Q: A methionine flanked by tyrosines and lysines marks this site on the target, a carboxymuconolactone decarboxylase-like domain-containing protein.

The target sequence is: MQARLNYYAIAPDAAKIMMEFEKYIKSTNLDATLLELVKTRASQINGCAFCLDMHTKDARANGETEQRLYALNAWRETDFYTEQERAALALAEAITQISVNPVSDELYHAVRKHFNEKDFVDLVYAINAINSWNRLAITMRAIPGKYQPAKK

The starting minibinder is: LKEKLEKALENLEGYNTNELMYLLYEVMDNISEETKDKFMKVFFDMYSYEETALVDDPEEVEEELLNYVKQAIEVLYNGVQ

How are its mutants judged?

A: Structures and binding changes alike come from computer prediction, with nothing measured in the lab. Every mutation is in the binder, and each mutant is compared with the current lead, initially the starting design.

Q: What does p.Glu62Thr do in helix 4?

A: It is predicted to bind worse. Glu62 only grazes the target's Gln148 and Lys151, though its charge may attract that lysine. The mutant has no reliable modelled placement, so this remains an inference.

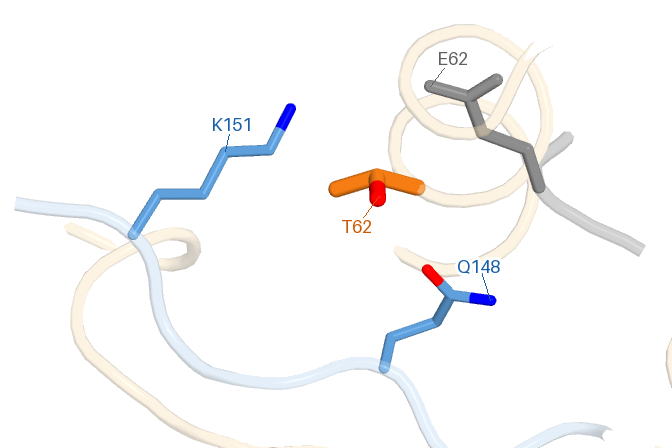
The p.Glu62Thr site, with the old side chain gray, the new one orange, and target Gln148 and Lys151 blue. Dashes in these pictures mark polar contacts in a single prediction; a bond that most other predictions lack is treated as absent in the text.

Q: And p.Tyr15Phe/p.Ser48Ala?

A: This pair is predicted to bind far worse. Each mutation removes a hydroxyl: Ser48 in helix 3 hydrogen-bonds to target Asn6, while loop residue Tyr15 just brushes target Ala150. The resulting complex is uncertain, and neither mutation can be singled out.

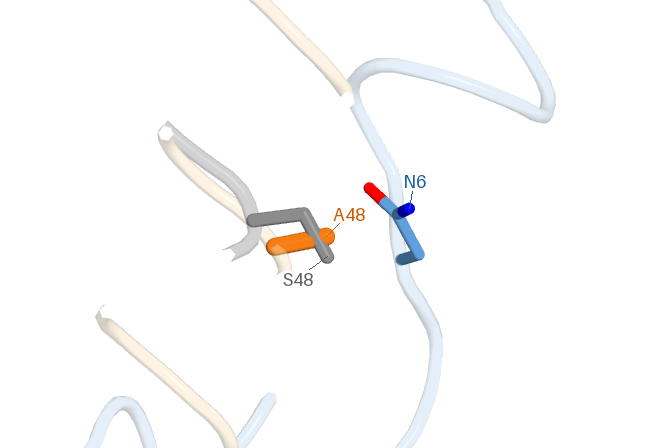
The p.Ser48Ala site near target Asn6, with the mutant overlaid on the earlier pose.

Q: What about p.Asn16Val/p.Pro58Val?

A: The mutant is predicted to bind far worse, with no dependable pose. Loop residue Asn16 hydrogen-bonds to target Tyr147 and the backbone of target Gln148, which valine's side chain cannot do. Replacing Pro58, in helix 4 at the interface's edge, may also contribute.

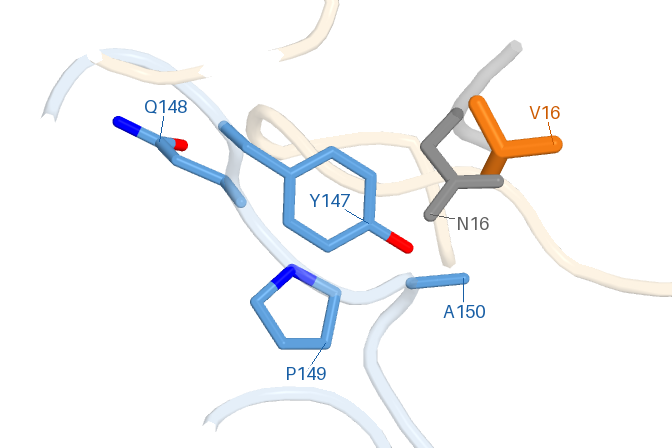
The p.Asn16Val site near target Tyr147 and Gln148, overlaid on the earlier pose.

Q: How does p.Val55Ala fare?

A: Predicted binding is about the same. This loop position loses its backbone hydrogen bond to target Lys146. New packing may compensate, as binder Tyr49, Leu54 and Glu62 meet target Lys146, Ile143 and Gln148, respectively.

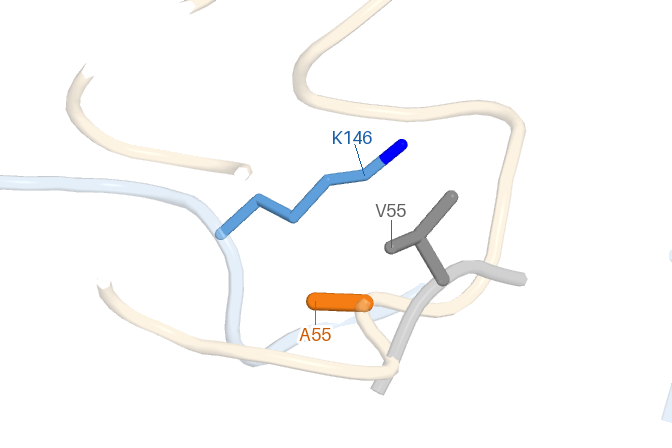
The p.Val55Ala site beside target Lys146.

Q: And p.Leu65Gly in helix 4?

A: With glycine, the design is predicted to bind worse. Leu65 rests against target Gln148. Glycine removes that side chain and may loosen the helix, although the mutant's placement is too uncertain to tell.

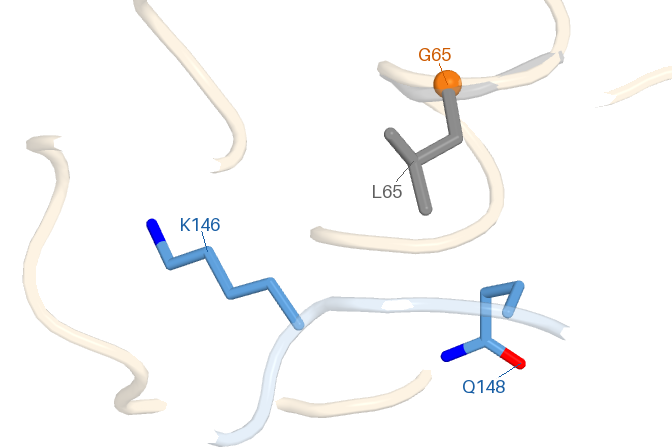
The p.Leu65Gly site with target Lys146 and Gln148.

Q: What happens with p.Glu13Arg?

A: It is predicted to bind worse. Loop residue Glu13 pairs with target Lys151 through both backbone hydrogen bonding and a salt bridge. Arginine would bring like charges together, a plausible reason why no convincing pose emerges.

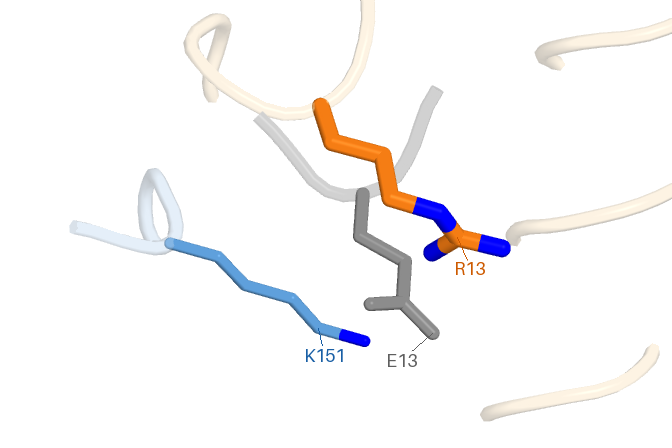
The p.Glu13Arg site beside target Lys151.

Q: And p.Phe44Ile in helix 3?

A: It is predicted to bind about equally well. Phe44 covers the target's Tyr8, Pro12, Ala15, Lys16 and Met19, whereas isoleucine reaches only Tyr8 and Ala9. Binder Glu51 also loses its hydrogen bond to target Tyr8. Gains elsewhere, including a salt bridge from binder Glu19 to target Lys26, may offset this.

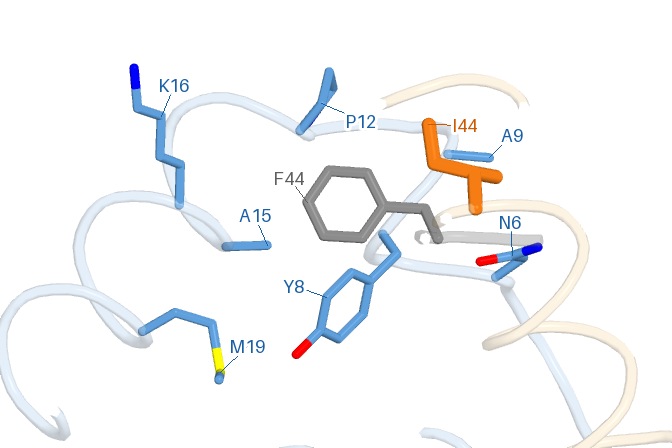
The p.Phe44Ile site among target Tyr8, Ala9, Lys16 and Met19.

Q: What comes of p.Asn18Val/p.Ser48Phe?

A: Predicted binding hardly changes. Position 18 in helix 2 stays in light contact. Phe48 lies against target Asn6 in place of serine's hydrogen bond, and binder Val55 loses its bond to target Lys146. The bond to Asn6 thus seems dispensable, at least when packing replaces it.

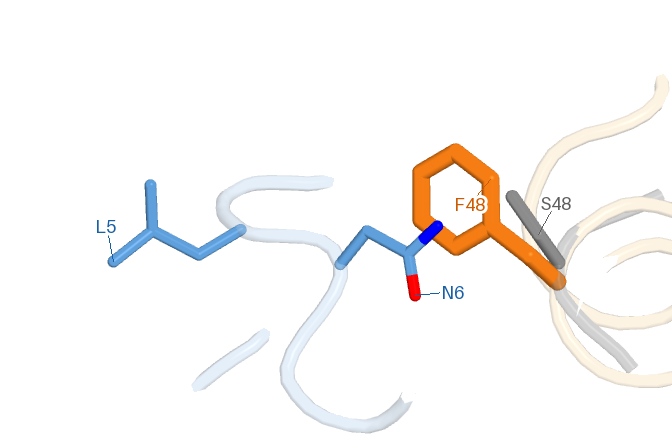
The p.Ser48Phe site with target Leu5 and Asn6.

Q: How about p.Glu51Tyr in helix 3?

A: This mutant is predicted to bind worse. Glu51 hydrogen-bonds to the target's Tyr7 and Tyr8, nestles against its Phe50 and Ala142, and pairs backbones with its Ile143. A bulky, neutral ring probably fits poorly where a carboxylate accepts those bonds, though no trustworthy pose shows it.

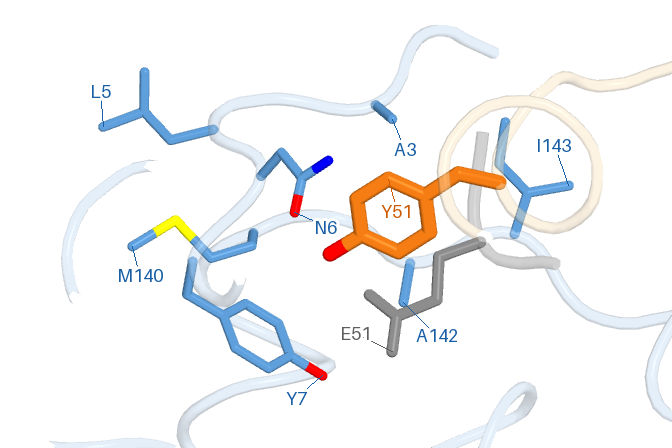
The p.Glu51Tyr site with target Tyr7, Ala142 and Ile143.

Q: And p.Tyr47Met in the same helix?

A: It is predicted to bind far better and becomes the current lead. Both side chains touch target Tyr8 and Met19, and binder Glu51 even loses its packing against target Tyr7, so the contacts don't explain the gain. Flexible, nonpolar methionine may simply fit this hydrophobic patch more comfortably.

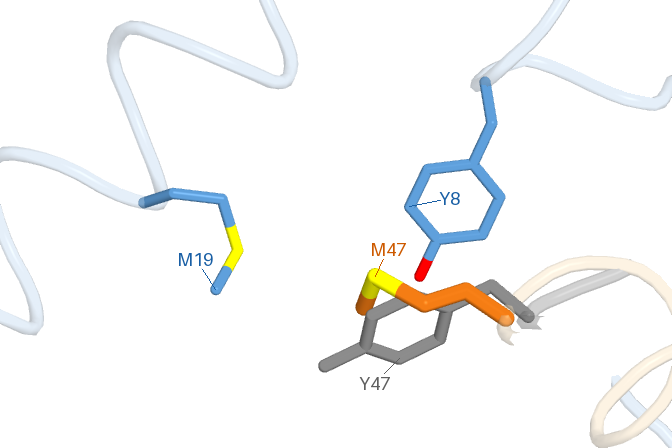
The p.Tyr47Met site with target Tyr8 and Met19.

Q: With Met47 in place, what does p.Leu65Lys do?

A: The result is predicted to bind worse. Lysine scarcely reaches target Gln148, where leucine sits closely, and binder Asn16 loses its hydrogen bond to target Tyr147. Positive charge may be unwelcome near the lysines of the target's tail.

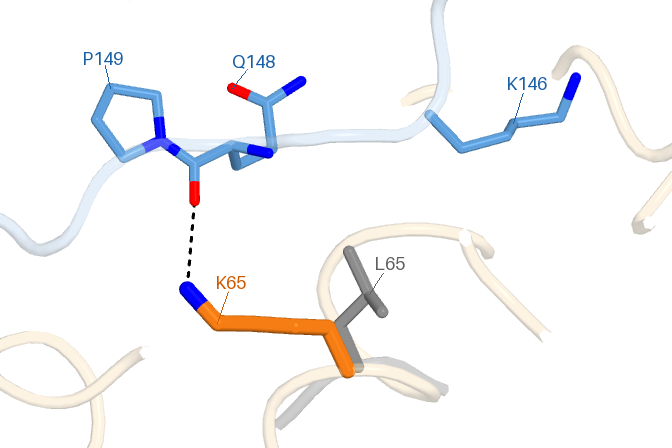
The p.Leu65Lys site with target Lys146, Gln148 and Pro149.

Q: What about p.Tyr22Asp in helix 2?

A: This one is predicted to bind better, so Asp22 joins Met47 in the current lead. Tyrosine leans on target Lys26, whereas aspartate forms a salt bridge with it, suggesting that complementary charge suits this spot. Binder Asn16 also gains packing against target Pro149.

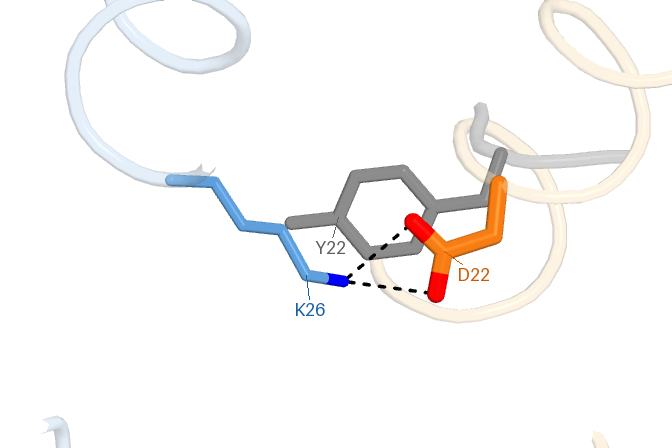
The p.Tyr22Asp site beside target Lys26.

Q: And p.Phe44Ala?

A: It is predicted to bind far worse, without a credible pose. Alanine is probably too small to cover the patch around target Tyr8 and Met19. Since isoleucine is tolerated in the starting design, hydrophobic bulk seems to matter more than an aromatic ring.

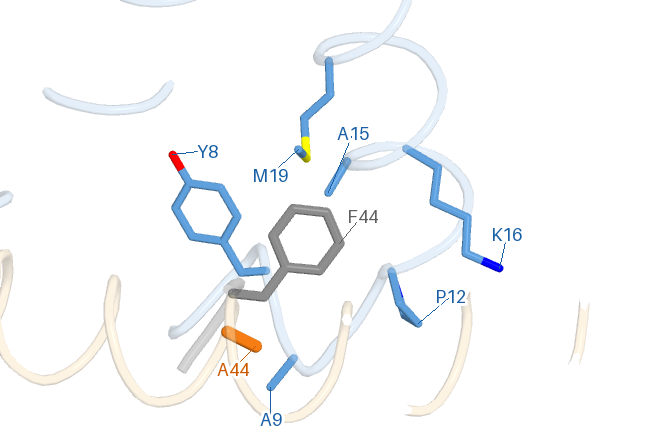
The p.Phe44Ala site among target Tyr8, Ala15, Lys16 and Met19.

Q: How does p.Asn16Thr/p.Val61Asp compare?

A: The pair is predicted to bind far worse, and its placement is unresolved. Threonine may be too short for Asn16's bonds to target Tyr147 and Gln148. In helix 4, aspartate replaces a nonpolar side chain lying against target Lys146. Either change could be responsible.

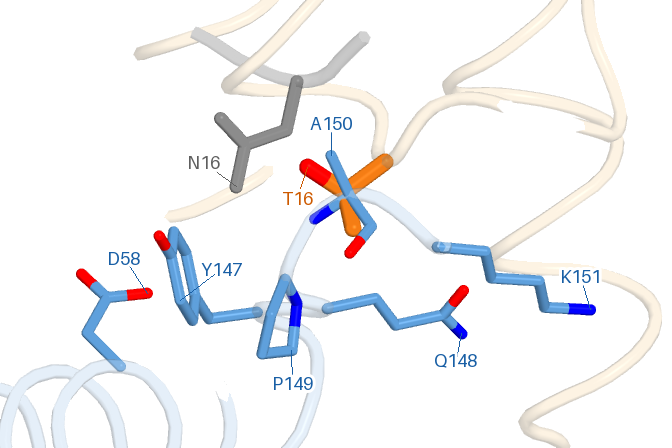
The p.Asn16Thr site near target Tyr147, Gln148 and Pro149, overlaid on the earlier pose.

Q: What of p.Tyr25Asn/p.Met28Glu in helix 2?

A: This mutant is predicted to bind better, and the current lead takes on both mutations. Asn25 keeps tyrosine's contact with target Lys23, while Glu28 forms a salt bridge to that lysine where methionine has no consistent partner. The bridge is a plausible cause, but neither mutation is assessed alone.

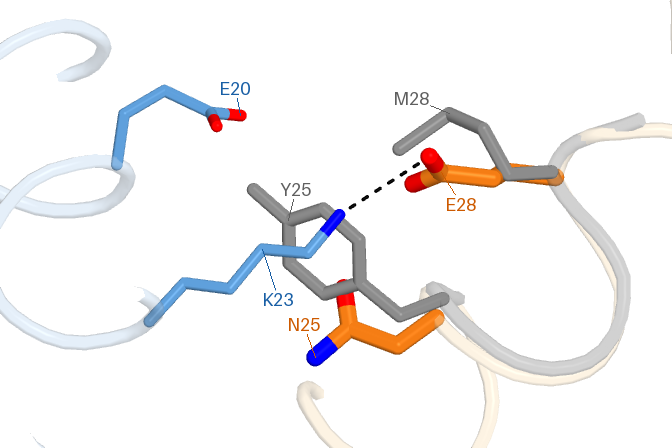
The p.Tyr25Asn/p.Met28Glu sites with target Glu20 and Lys23.

Q: And p.Met21Gln, also in helix 2?

A: Predicted binding stays level. Packing against target Met19 gives way to a hydrogen bond with its backbone, apparently an even trade. The current lead keeps Met21.

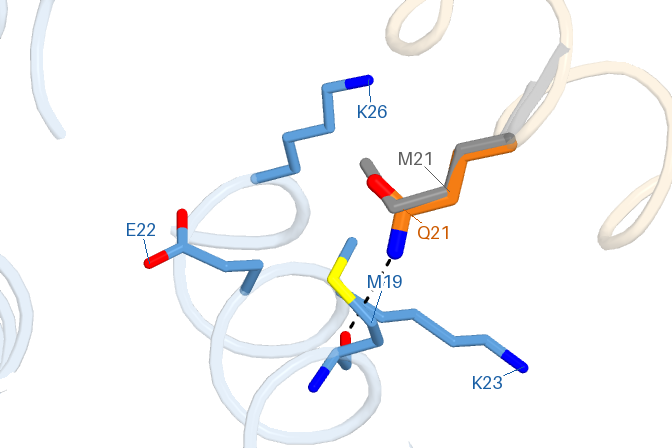
The p.Met21Gln site with target Met19, Glu22, Lys23 and Lys26.

Q: What does p.Ser48Thr do?

A: It is predicted to bind much as before, so Ser48 stays. Threonine retains a hydroxyl and the hydrogen bond to target Asn6, adding some packing there without evident benefit.

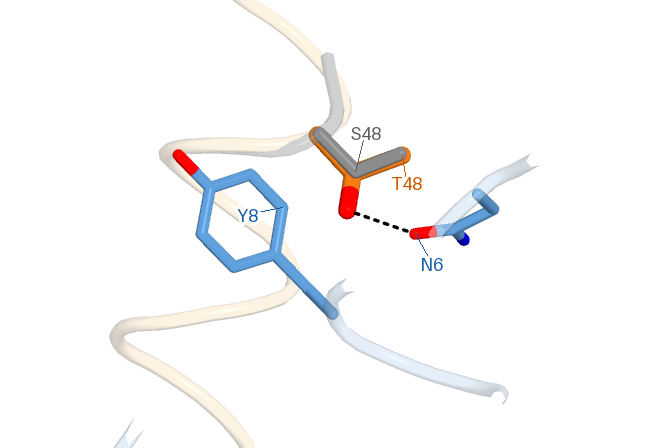
The p.Ser48Thr site with target Asn6 and Tyr8.

Q: And p.Leu54Val/p.Leu65Gln?

A: Together they give a design predicted to bind worse. Loop position 54 stays peripheral, while Gln65 swaps packing against target Gln148 for a hydrogen bond to the backbone of target Lys146. Binder Asn18 loses hydrogen bonds to target Asp58 and Tyr147, and binder Met47 parts from target Met19. Those losses may outweigh the new bond, whichever mutation causes them.

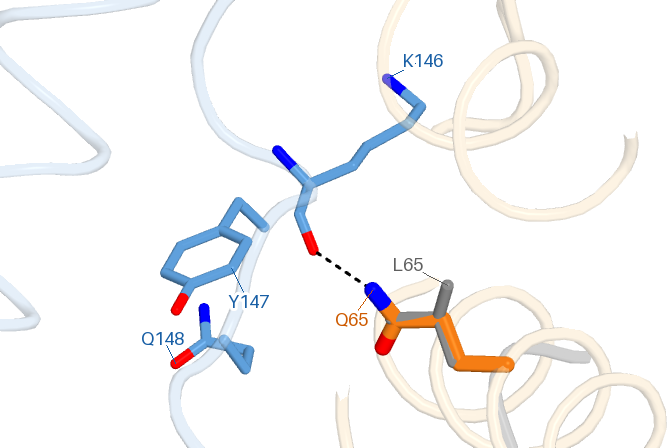
The p.Leu65Gln site with target Lys146, Tyr147 and Gln148.

Q: How about p.Glu28Gly/p.Lys36Glu?

A: Predicted binding is essentially unchanged, and the current lead stands. The salt bridge to target Lys23 disappears, though binder Asn25 now hydrogen-bonds to it. Glu36 in helix 3 bridges to target Lys16, but binder Asp37 and Met40 lose contact with that lysine. The exchanges appear to cancel.

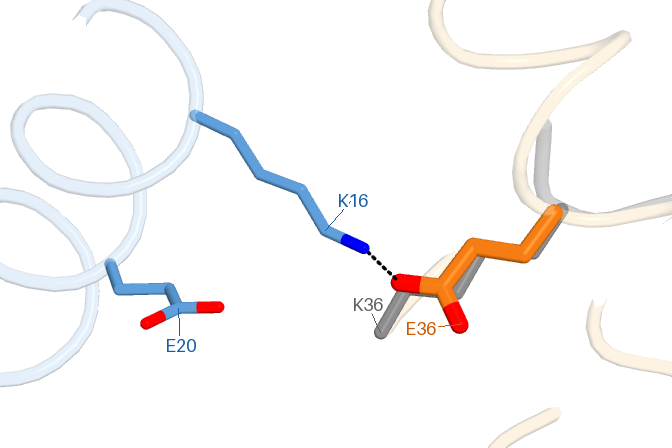
The p.Lys36Glu site with target Lys16 and Glu20.

Q: Which design ranks highest overall?

A: The one carrying p.Tyr22Asp/p.Tyr25Asn/p.Met28Glu/p.Tyr47Met. It is predicted to bind far better than the start, with a confidently modelled interface.

Its sequence is: LKEKLEKALENLEGYNTNELMDLLNEVEDNISEETKDKFMKVFFDMMSYEETALVDDPEEVEEELLNYVKQAIEVLYNGVQ

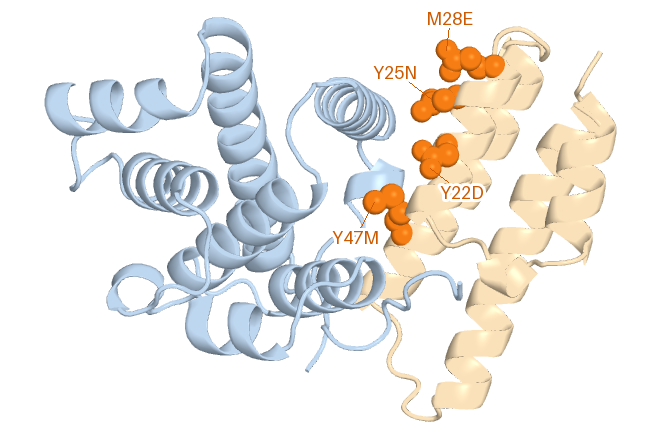
The final complex, with the target pale blue, the binder pale orange, and side chains that differ from the start as orange spheres.

Q: What does this target want from a binder?

A: The predictions favor hydrophobic cover over target Tyr8 and Met19, with methionine at binder position 47 and a bulky side chain at 44. Around that patch, they favor acidic residues facing lysines: binder Asp22 at target Lys26, binder Glu28, alongside Asn25, at target Lys23, and binder Glu13 and Glu62 at target Lys151. They also favor keeping binder Glu51 against the target's tyrosines and binder Leu65 against its tail. Binder Asn16 looks worth keeping for its hydrogen bonds, although that evidence comes only from paired mutations.

Binder positions 21, 48 and 55 tolerate some change. The predictions disfavor shrinking position 44 to alanine, placing tyrosine at 51, putting positive charge at 13, and trading Leu65 for glycine or lysine.